# A nanobody on the arginine strand of a bacterial peptidoglycan endopeptidase

The most distinctive residue of this site is R129 of the target. It lies in a strand that also carries R126 and R132, so the surface offers a binder strong positive charge beside a backbone open to pairing. Next to the strand lie a helix and loop running from M35 to D41, the N-terminal helix with D4, R8 and L12, and a loop formed by R22, D23 and P24. The target is a peptidoglycan endopeptidase from Bacteria, an enzyme class that cuts peptide bonds in cell-wall material.

Target sequence: MSNDAVDRARSLIGTRFRAQGRDPQLGLDCLGLAMIAHCIDGAKIRRDYRLSGDHRRELMAGLASGFRRVPPSQQRAGDLMLIRVATDQYHLAVRTPAGFVHADARRGVVETPGPPAWSVVATYRRRVRAIRGNS

The binder is a nanobody, numbered here sequentially along the chain rather than by an antibody scheme.

Starting binder sequence: QVQLQESGGGLVQAGGSLRLSCAASGSNGTFIMAGWYRQAPGKQREFVAISYQEFTVYAGSVKGRFTISRDNAKNTVYLQMNSLEPEDTAVYYCNVEQNDVDYWGQGTQVTVSA

The predicted pose of the binder on its target:
């Protein structure tokens, strides 16, 4: 079965980090990476959000139309992981078969082997979209 | 109710070029994602290129040789394929996403002879 989100995330490896970056030619942050990997409509996501405080709740609510929360024990490749990296500071990453792809502030977009070193506090799976046509 | 019609496939010698077109009808606006996938006989469908909003992403095997573009006024997506290799032989499918629905065309055959 195709892992289109994984393939798209991996094609972005090497992209420069840029806070609030949404353009893969100029740089991405973790939200920009997730949006491209899952083709999330940018009009549904308010720009300038940080994954902290009230903005995190609004961001996650905006994702709910396209994603469902899954238990961490049922995580699989393509899922988005919400990771707590410090008190009230969160990161998004795309789960891959080998580990996860994320936008690291120092290294840019990289794939890191194995599970994250930080707590995964939620896992989200793209809702099955209706398919029309020959596929 | 988006309908997709691919065209531009055919037989070409290695090193040659083709331009695929995908005309979309029944759309109520700009697609968030439009893209090309391909499937060779006996293989899984694989990602080739997407146009996501105003940005493009390519599979590693086609970077530098293929260019995706689109004309939102005509609701048409293009794939310019240069320096074709026999390994590019496949049925190429157009895909667009609108309102959380994926639409697929019927595909167009590209055959690259040695």
């Amino acid at each position: 079965m195709s892992n289109d989100a994984v393939d798209r995330a991996r094609s972005l490896i090497g992209t420069r980090f840029r806070a609030q970056g949404r353009d893969p030619q100029l740089g991405l942050d973790c939200l920009g990476l997730a949006m491209i990997a899952h083709c999330i409509d940018g009009a549904k996501i308010r720009r300038d959000y940080r994954l902290s405080g009230d903005h995190r709740r609004e961001l996650m609510a905006g994702l709910a139309s396209g994603f469902r929360r899954v238990p961490p024990s049922q995580q699989r490749a393509g899922d988005l992981m919400l990771i707590r990296v410090a008190t009230d500071q969160y990161h998004l990453a795309v789960r891959t078969p080998a580990g996860f792809v994320h936008a690291d502030a120092r290294r840019g977009v990289v794939e890191t082997p194995g599970p994250p070193a930080w707590s995964v506090v939620a896992t989200y799976r793209r809702r099955v979209r209706a398919i029309r046509g020959n596929s | 109710q988006v309908q997709l019609q691919e065209s531009g496939g055919g037989l070409v010698q290695a090193g040659g070029s083709l331009r695929l077109s995908c005309a979309a009808s029944g759309s109520n606006g700009t697609f968030i994602m439009a893209g090309w996938y391909r499937q060779a006989p006996g293989k899984q469908r694989e990602f080739v290129a997407i146009s996501y909003q105003e940005f493009t992403v390519y599979a590693g095997s086609v970077k530098g040789r293929f260019t995706i573009s689109r004309d939102n006024a005509k609701n048409t997506v293009y794939l310019q394929m240069n320096s074709l290799e026999p390994e590019d032989t496949a049925v190429y499918y157009c895909n667009v996403e609108q309102n959380d629905v994926d639409y697929w065309g019927q595909g167009t055959q590209v055959t690259v002879s040695a």

Structures and outcomes alike are computed, not measured: each change in binding reflects how favorably a structure prediction model rates that variant's interface. Each design below is compared with the parent sequence, meaning the best design so far.

In the starting model, CDR3 of the binder runs along the arginine strand. Its D102 forms a salt bridge with R129 and pairs backbone to backbone with A130 and R132. CDR2 covers the helices and the R22 to P24 loop, while framework residue Y37 reaches D4 and R8.

## CDR2 on the helices, CDR3 on the strand

The first design combines Y to D at position 52 with V to T at position 101. In the parent sequence, Y52 of CDR2 lies against M35, I36, C39 and I40 of the target, and its side chain hydrogen-bonds to the backbone of M35 and I40. V101 of CDR3 touches A130 and R132. Per the model, the pair probably impairs recognition of the target, and the parent sequence stands. The new contacts are not placed with confidence. A likely reason is that aspartate has no aromatic ring to cover the surface Y52 occupied, though the share owed to V101T cannot be separated.

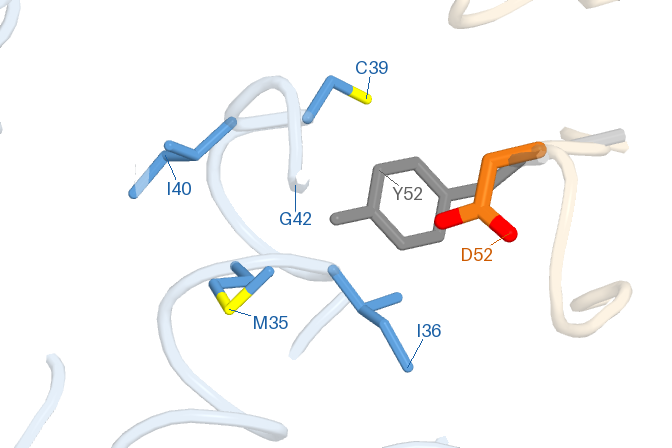
Close-up of Y to D at position 52, laid onto the earlier design's pose, with the old side chain in gray, the new one in orange and target residues including M35, I36, C39 and I40 in blue. The close-ups each come from a single predicted structure, whose polar contacts are dashed; the text counts only contacts that most of the models share.

The next design carries I to Q at position 50 and F to K at position 55, both in CDR2. I50 rests on R8 of the target, and F55 covers R22, D23 and P24. Benchmarked against the parent sequence, this variant ranks lower for predicted binding and is set aside. The model gives no reliable view of either new side chain. Both mutations replace a hydrophobic side chain with a polar or charged one, which may cost contact surface, but the two effects are not resolved.

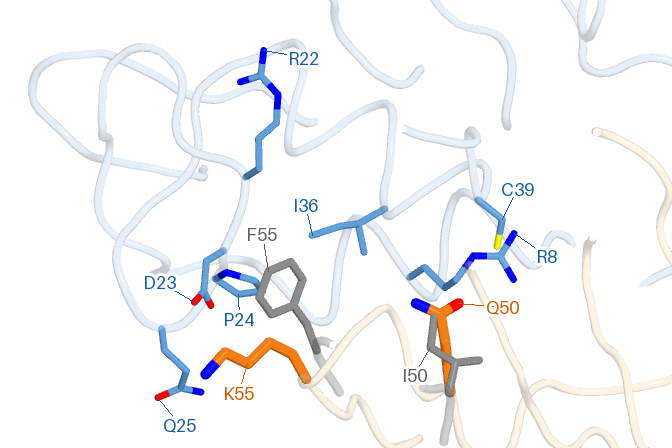
Close-up of F to K at position 55 and I to Q at position 50, with target residues including R8, R22, D23 and P24.

At the end of CDR3, the third design changes Y to L at position 103, where the tyrosine touches R132. The predicted outcome of this mutation is no real change in binding to the target, and the parent sequence is kept. The leucine's contacts are uncertain, so they do not explain the result. One inference is that the tyrosine's single listed contact contributes little here.

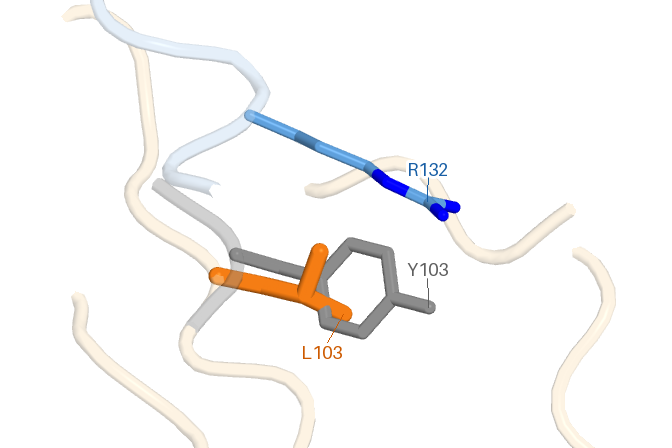
Close-up of Y to L at position 103, beside R132 of the target.

## The R22 to P24 loop and the tip of CDR3

Position 55 now changes alone, from F to E. The parent phenylalanine again sits over R22, D23 and P24. For the F55E variant, we'd expect binding to be weaker than the parent sequence's, so it is not carried forward. The pose of the glutamate is unsure, but the mutation trades a hydrophobic ring for a negative charge near D23, a plausible source of the loss.

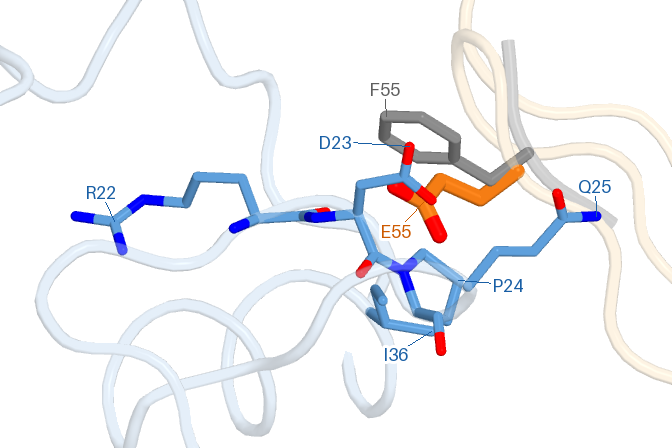
Close-up of F to E at position 55, laid onto the earlier design's pose, with target residues including R22, D23 and P24.

The following design changes D to S at position 100, in CDR3. The aspartate makes only slight contact with R126, R129 and A130. If the binder undergoes this mutation, its complex with the target is predicted to form about as readily, and the parent sequence remains. Where the serine settles is unclear. The aspartate probably had little contact to lose.

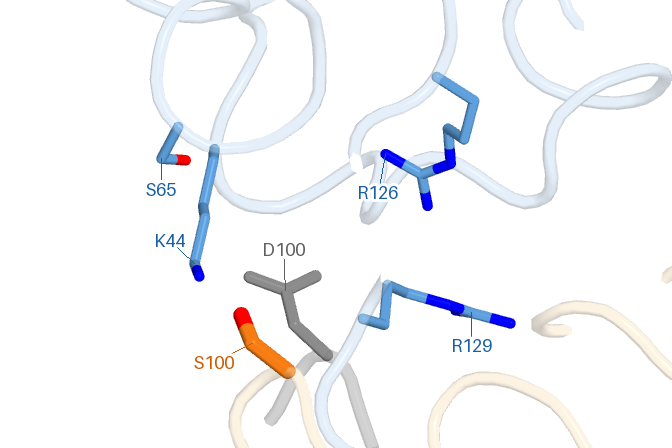
Close-up of D to S at position 100, with K44, S65, R126 and R129 of the target.

Both positions are then changed together: F to N at position 55, removing the ring over R22, D23 and P24, and D to E at position 100, lengthening the acid that only grazes the strand. Introduce the pair and what you get is no predicted shift in binding; the parent sequence stays. The side chain of N55 hydrogen-bonds to the backbone of R22 and still touches D23 and P24, while E100 gains a salt bridge with K44. These new polar contacts may offset the lost aromatic surface, but the pair does not show what each mutation does alone.

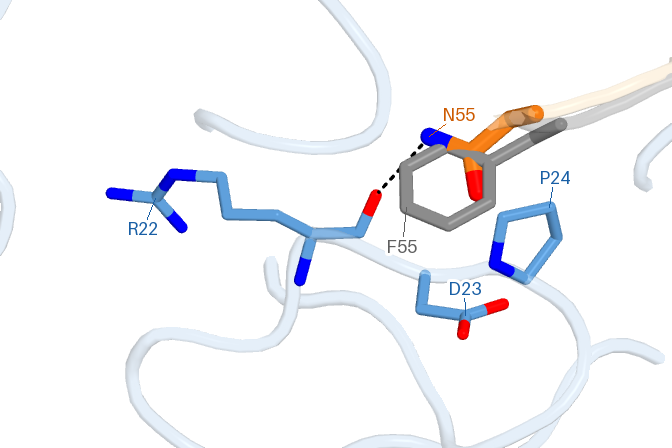
Close-up of F to N at position 55, with R22, D23 and P24 of the target.

Another CDR2 pair joins Y to R at position 52 with F to P at position 55. The tyrosine serves M35, I36, C39 and I40, and the phenylalanine serves the R22 to P24 loop. Per the model, these mutations probably impair recognition of the target, and they are dropped. The new contacts cannot be read with confidence. Both aromatic rings are gone, which probably matters, although their separate costs stay unknown.

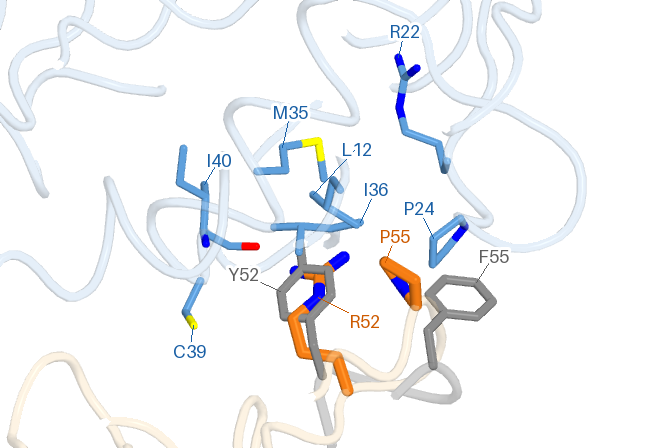
Close-up of Y to R at position 52 and F to P at position 55, laid onto the earlier design's pose, with target residues including R22, P24, M35, I36 and C39.

## Along the strand from R126 to R132

The next design returns to CDR3, with D to E at position 100 and D to L at position 102. D100 has only light contact with the strand, whereas D102 holds the salt bridge with R129 and the backbone pairing with A130 and R132. Benchmarked against the parent sequence, this variant ranks higher for predicted binding and becomes the new parent. E100 forms a salt bridge with K44 and pairs through its backbone with R129. L102 gives up the salt bridge, and its backbone now pairs with R129 and I131. Elsewhere, R45 of the binder bridges to D4, E97 bridges to R126, and Y103 moves from R132 to I131, while V101 loses A130. The additional charge pairs may outweigh the one given up, but the gain belongs to the two mutations jointly.

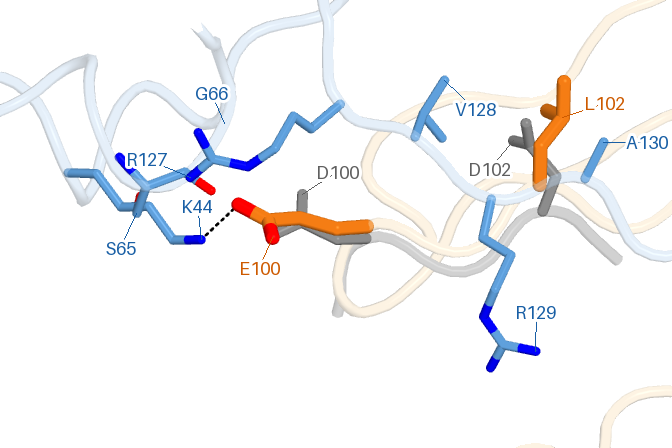
Close-up of D to E at position 100 and D to L at position 102, with target residues including K44, R129 and A130.

From this parent, one design puts F to R at position 55 and L back to D at position 102. F55 still covers R22, D23 and P24, and L102 pairs through its backbone with R129 and I131. The predicted outcome is a large loss of binding to the target, and the parent sequence holds. No dependable contacts emerge for either new residue. At position 55, an arginine brings positive charge close to R22, which may contribute, but the aspartate changes at the same time.

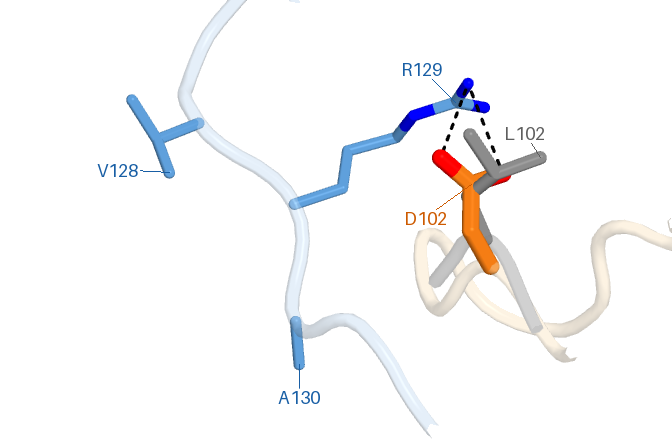
Close-up of L to D at position 102, with V128, R129 and A130 of the target.

Two CDR3 positions change next: E to N at position 97, where the glutamate bridges to R126, and L to A at position 102. For this variant, we'd expect binding to be weaker than the parent sequence's, and it is not kept. N97 touches C39 instead of bridging to R126, and A102 retains the backbone pairing with R129 and I131. Contacts from F47 to R8, Y52 to M35 and F55 to R22 disappear. Both new side chains are shorter, so they may fill the interface less well; which one matters more is open.

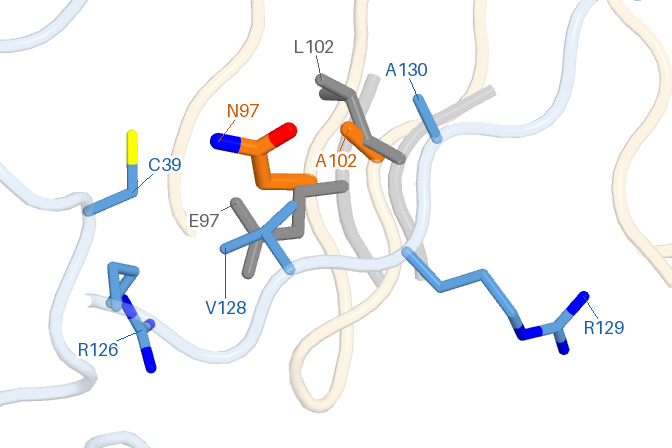
Close-up of L to A at position 102 and E to N at position 97, with target residues including C39, R126, V128 and R129.

## Around M35, C39 and G42

Attention moves back to CDR2, with I to Y at position 50 and Y to I at position 52. I50 touches R8. Y52 covers M35, I36 and C39, and its side chain hydrogen-bonds to the backbone of I40. If the binder undergoes both mutations, its complex with the target is predicted to form far less readily, so the parent sequence is retained. The new arrangement is not modelled reliably. Isoleucine at position 52 has neither ring nor hydroxyl, a probable part of the loss, though I50Y may add to it.

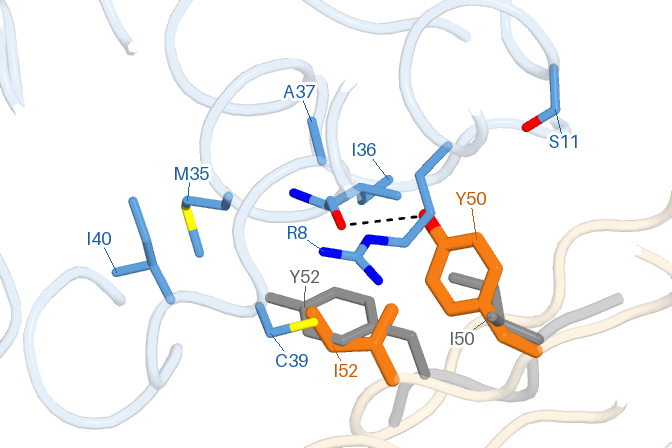
Close-up of Y to I at position 52 and I to Y at position 50, with target residues including R8, M35, I36, C39 and I40.

In CDR1, a single mutation changes M to S at position 33, where the methionine touches C39. Introduce it and what you get is a predicted improvement in binding; S33 joins the parent sequence. The serine touches the same C39, so the listed contacts do not explain the gain. A smaller, polar side chain may simply suit this spot better.

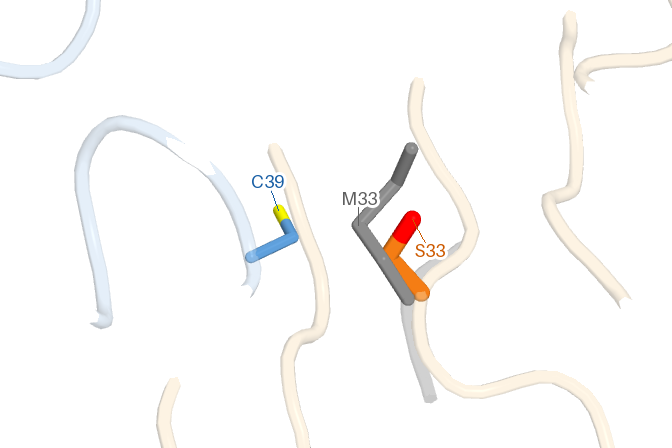
Close-up of M to S at position 33, beside C39 of the target.

Position 53, in CDR2, then changes from Q to E. The glutamine only skims G42. Per the model, the mutation probably leaves recognition of the target intact, and the parent sequence is unchanged. The side chain of E53 hydrogen-bonds to the backbone of G42 but lies close to the like charge of D41. The two effects may cancel.

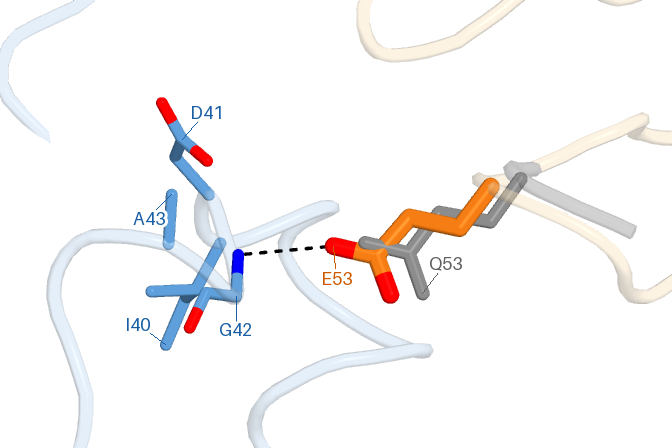
Close-up of Q to E at position 53, with I40, D41, G42 and A43 of the target.

## CDR3 between C39 and V128

Positions 97 and 102 are revisited as a pair, E to Q and L to I. E97 holds its salt bridge with R126, and L102 pairs through its backbone with R129 and I131. Benchmarked against the parent sequence, this variant ranks far higher for predicted binding and becomes the new parent. The side chain of Q97 hydrogen-bonds to the backbone of C39. I102 keeps the backbone pairing and adds contact with V128. At the framework edge, the side chain of Q44 hydrogen-bonds to the backbone of M1 and touches M1 and S2, while R45 loses a backbone hydrogen bond to S2. Hydrophobic contact between I102 and V128 is a plausible contributor, but the pair does not divide the credit.

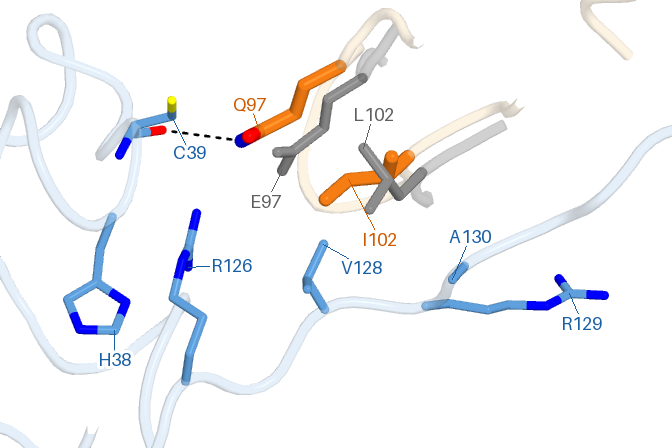
Close-up of L to I at position 102 and E to Q at position 97, with target residues including C39, R126, V128 and R129.

One further design joins Y to G at position 58 with E to D at position 100. Y58 hardly meets S11, while E100 bridges to K44 and R126 and pairs through its backbone with R129. The predicted outcome is no real change in binding to the target, and the parent sequence is kept. G58 remains at the margin near S11. D100 keeps the bridge to R126 and the backbone pairing but loses K44, and V57 gains contact with P24. The retained bridge may be enough to hold binding level.

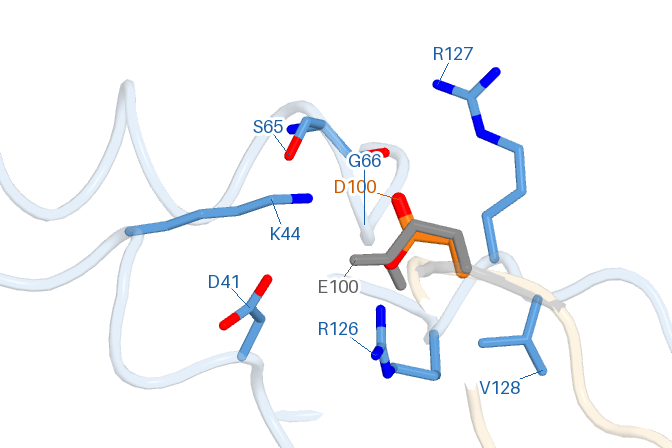
Close-up of E to D at position 100, with target residues including K44, R126 and R127.

## The assembled interface

The overall best is the parent sequence that entered this last comparison. It differs from the starting binder by S33, Q97, E100 and I102, and its predicted binding is far stronger than the start's.

Final binder sequence: QVQLQESGGGLVQAGGSLRLSCAASGSNGTFISAGWYRQAPGKQREFVAISYQEFTVYAGSVKGRFTISRDNAKNTVYLQMNSLEPEDTAVYYCNVQQNEVIYWGQGTQVTVSA

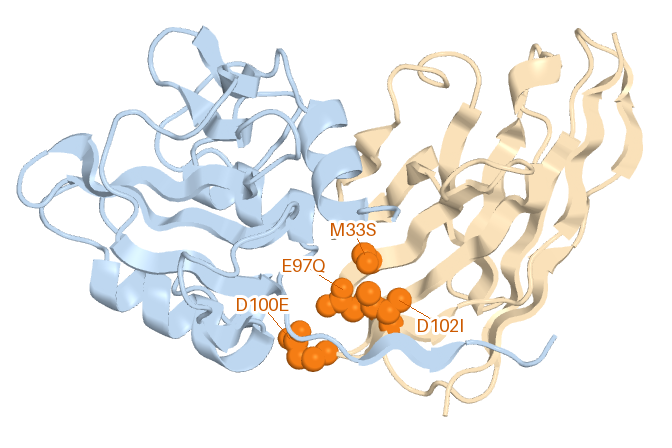
The whole final complex, with the target in pale blue, the binder in pale orange and the side chains that differ from the start as orange spheres.

## What this target wants from a binder

The predictions favor a CDR3 that pairs its backbone with the target's R129 and I131 and sets suitable side chains around them. Position 102 seems to want a branched aliphatic residue: leucine and then isoleucine arrive in improving pairs, while alanine and a return to aspartate appear in losing ones. Position 97 sits well with glutamine, which reaches the backbone of C39; the shorter asparagine belongs to a weaker pair. At position 100, an acid can bridge to R126, and glutamate also to K44, yet serine cost nothing in the starting context, so this preference is mild.

In CDR2, the predictions favor keeping Y52 over M35, I36 and C39. Aspartate, arginine and isoleucine all accompany losses there, though never as lone mutations. F55 is best kept over the R22 to P24 loop. Glutamate alone weakens predicted binding, and lysine, arginine and proline occur in losing pairs; asparagine is tolerated alongside E100. I50, against R8, also looks worth keeping, with less certainty, since glutamine and tyrosine were tried only in combination.

In CDR1, serine is favored over methionine at position 33, the one gain here that rests on a single mutation. Positions 53 and 103 appear permissive to the changes tried. Above all, the predictions advise against charged side chains at position 55 and against giving up the aromatic ring at position 52.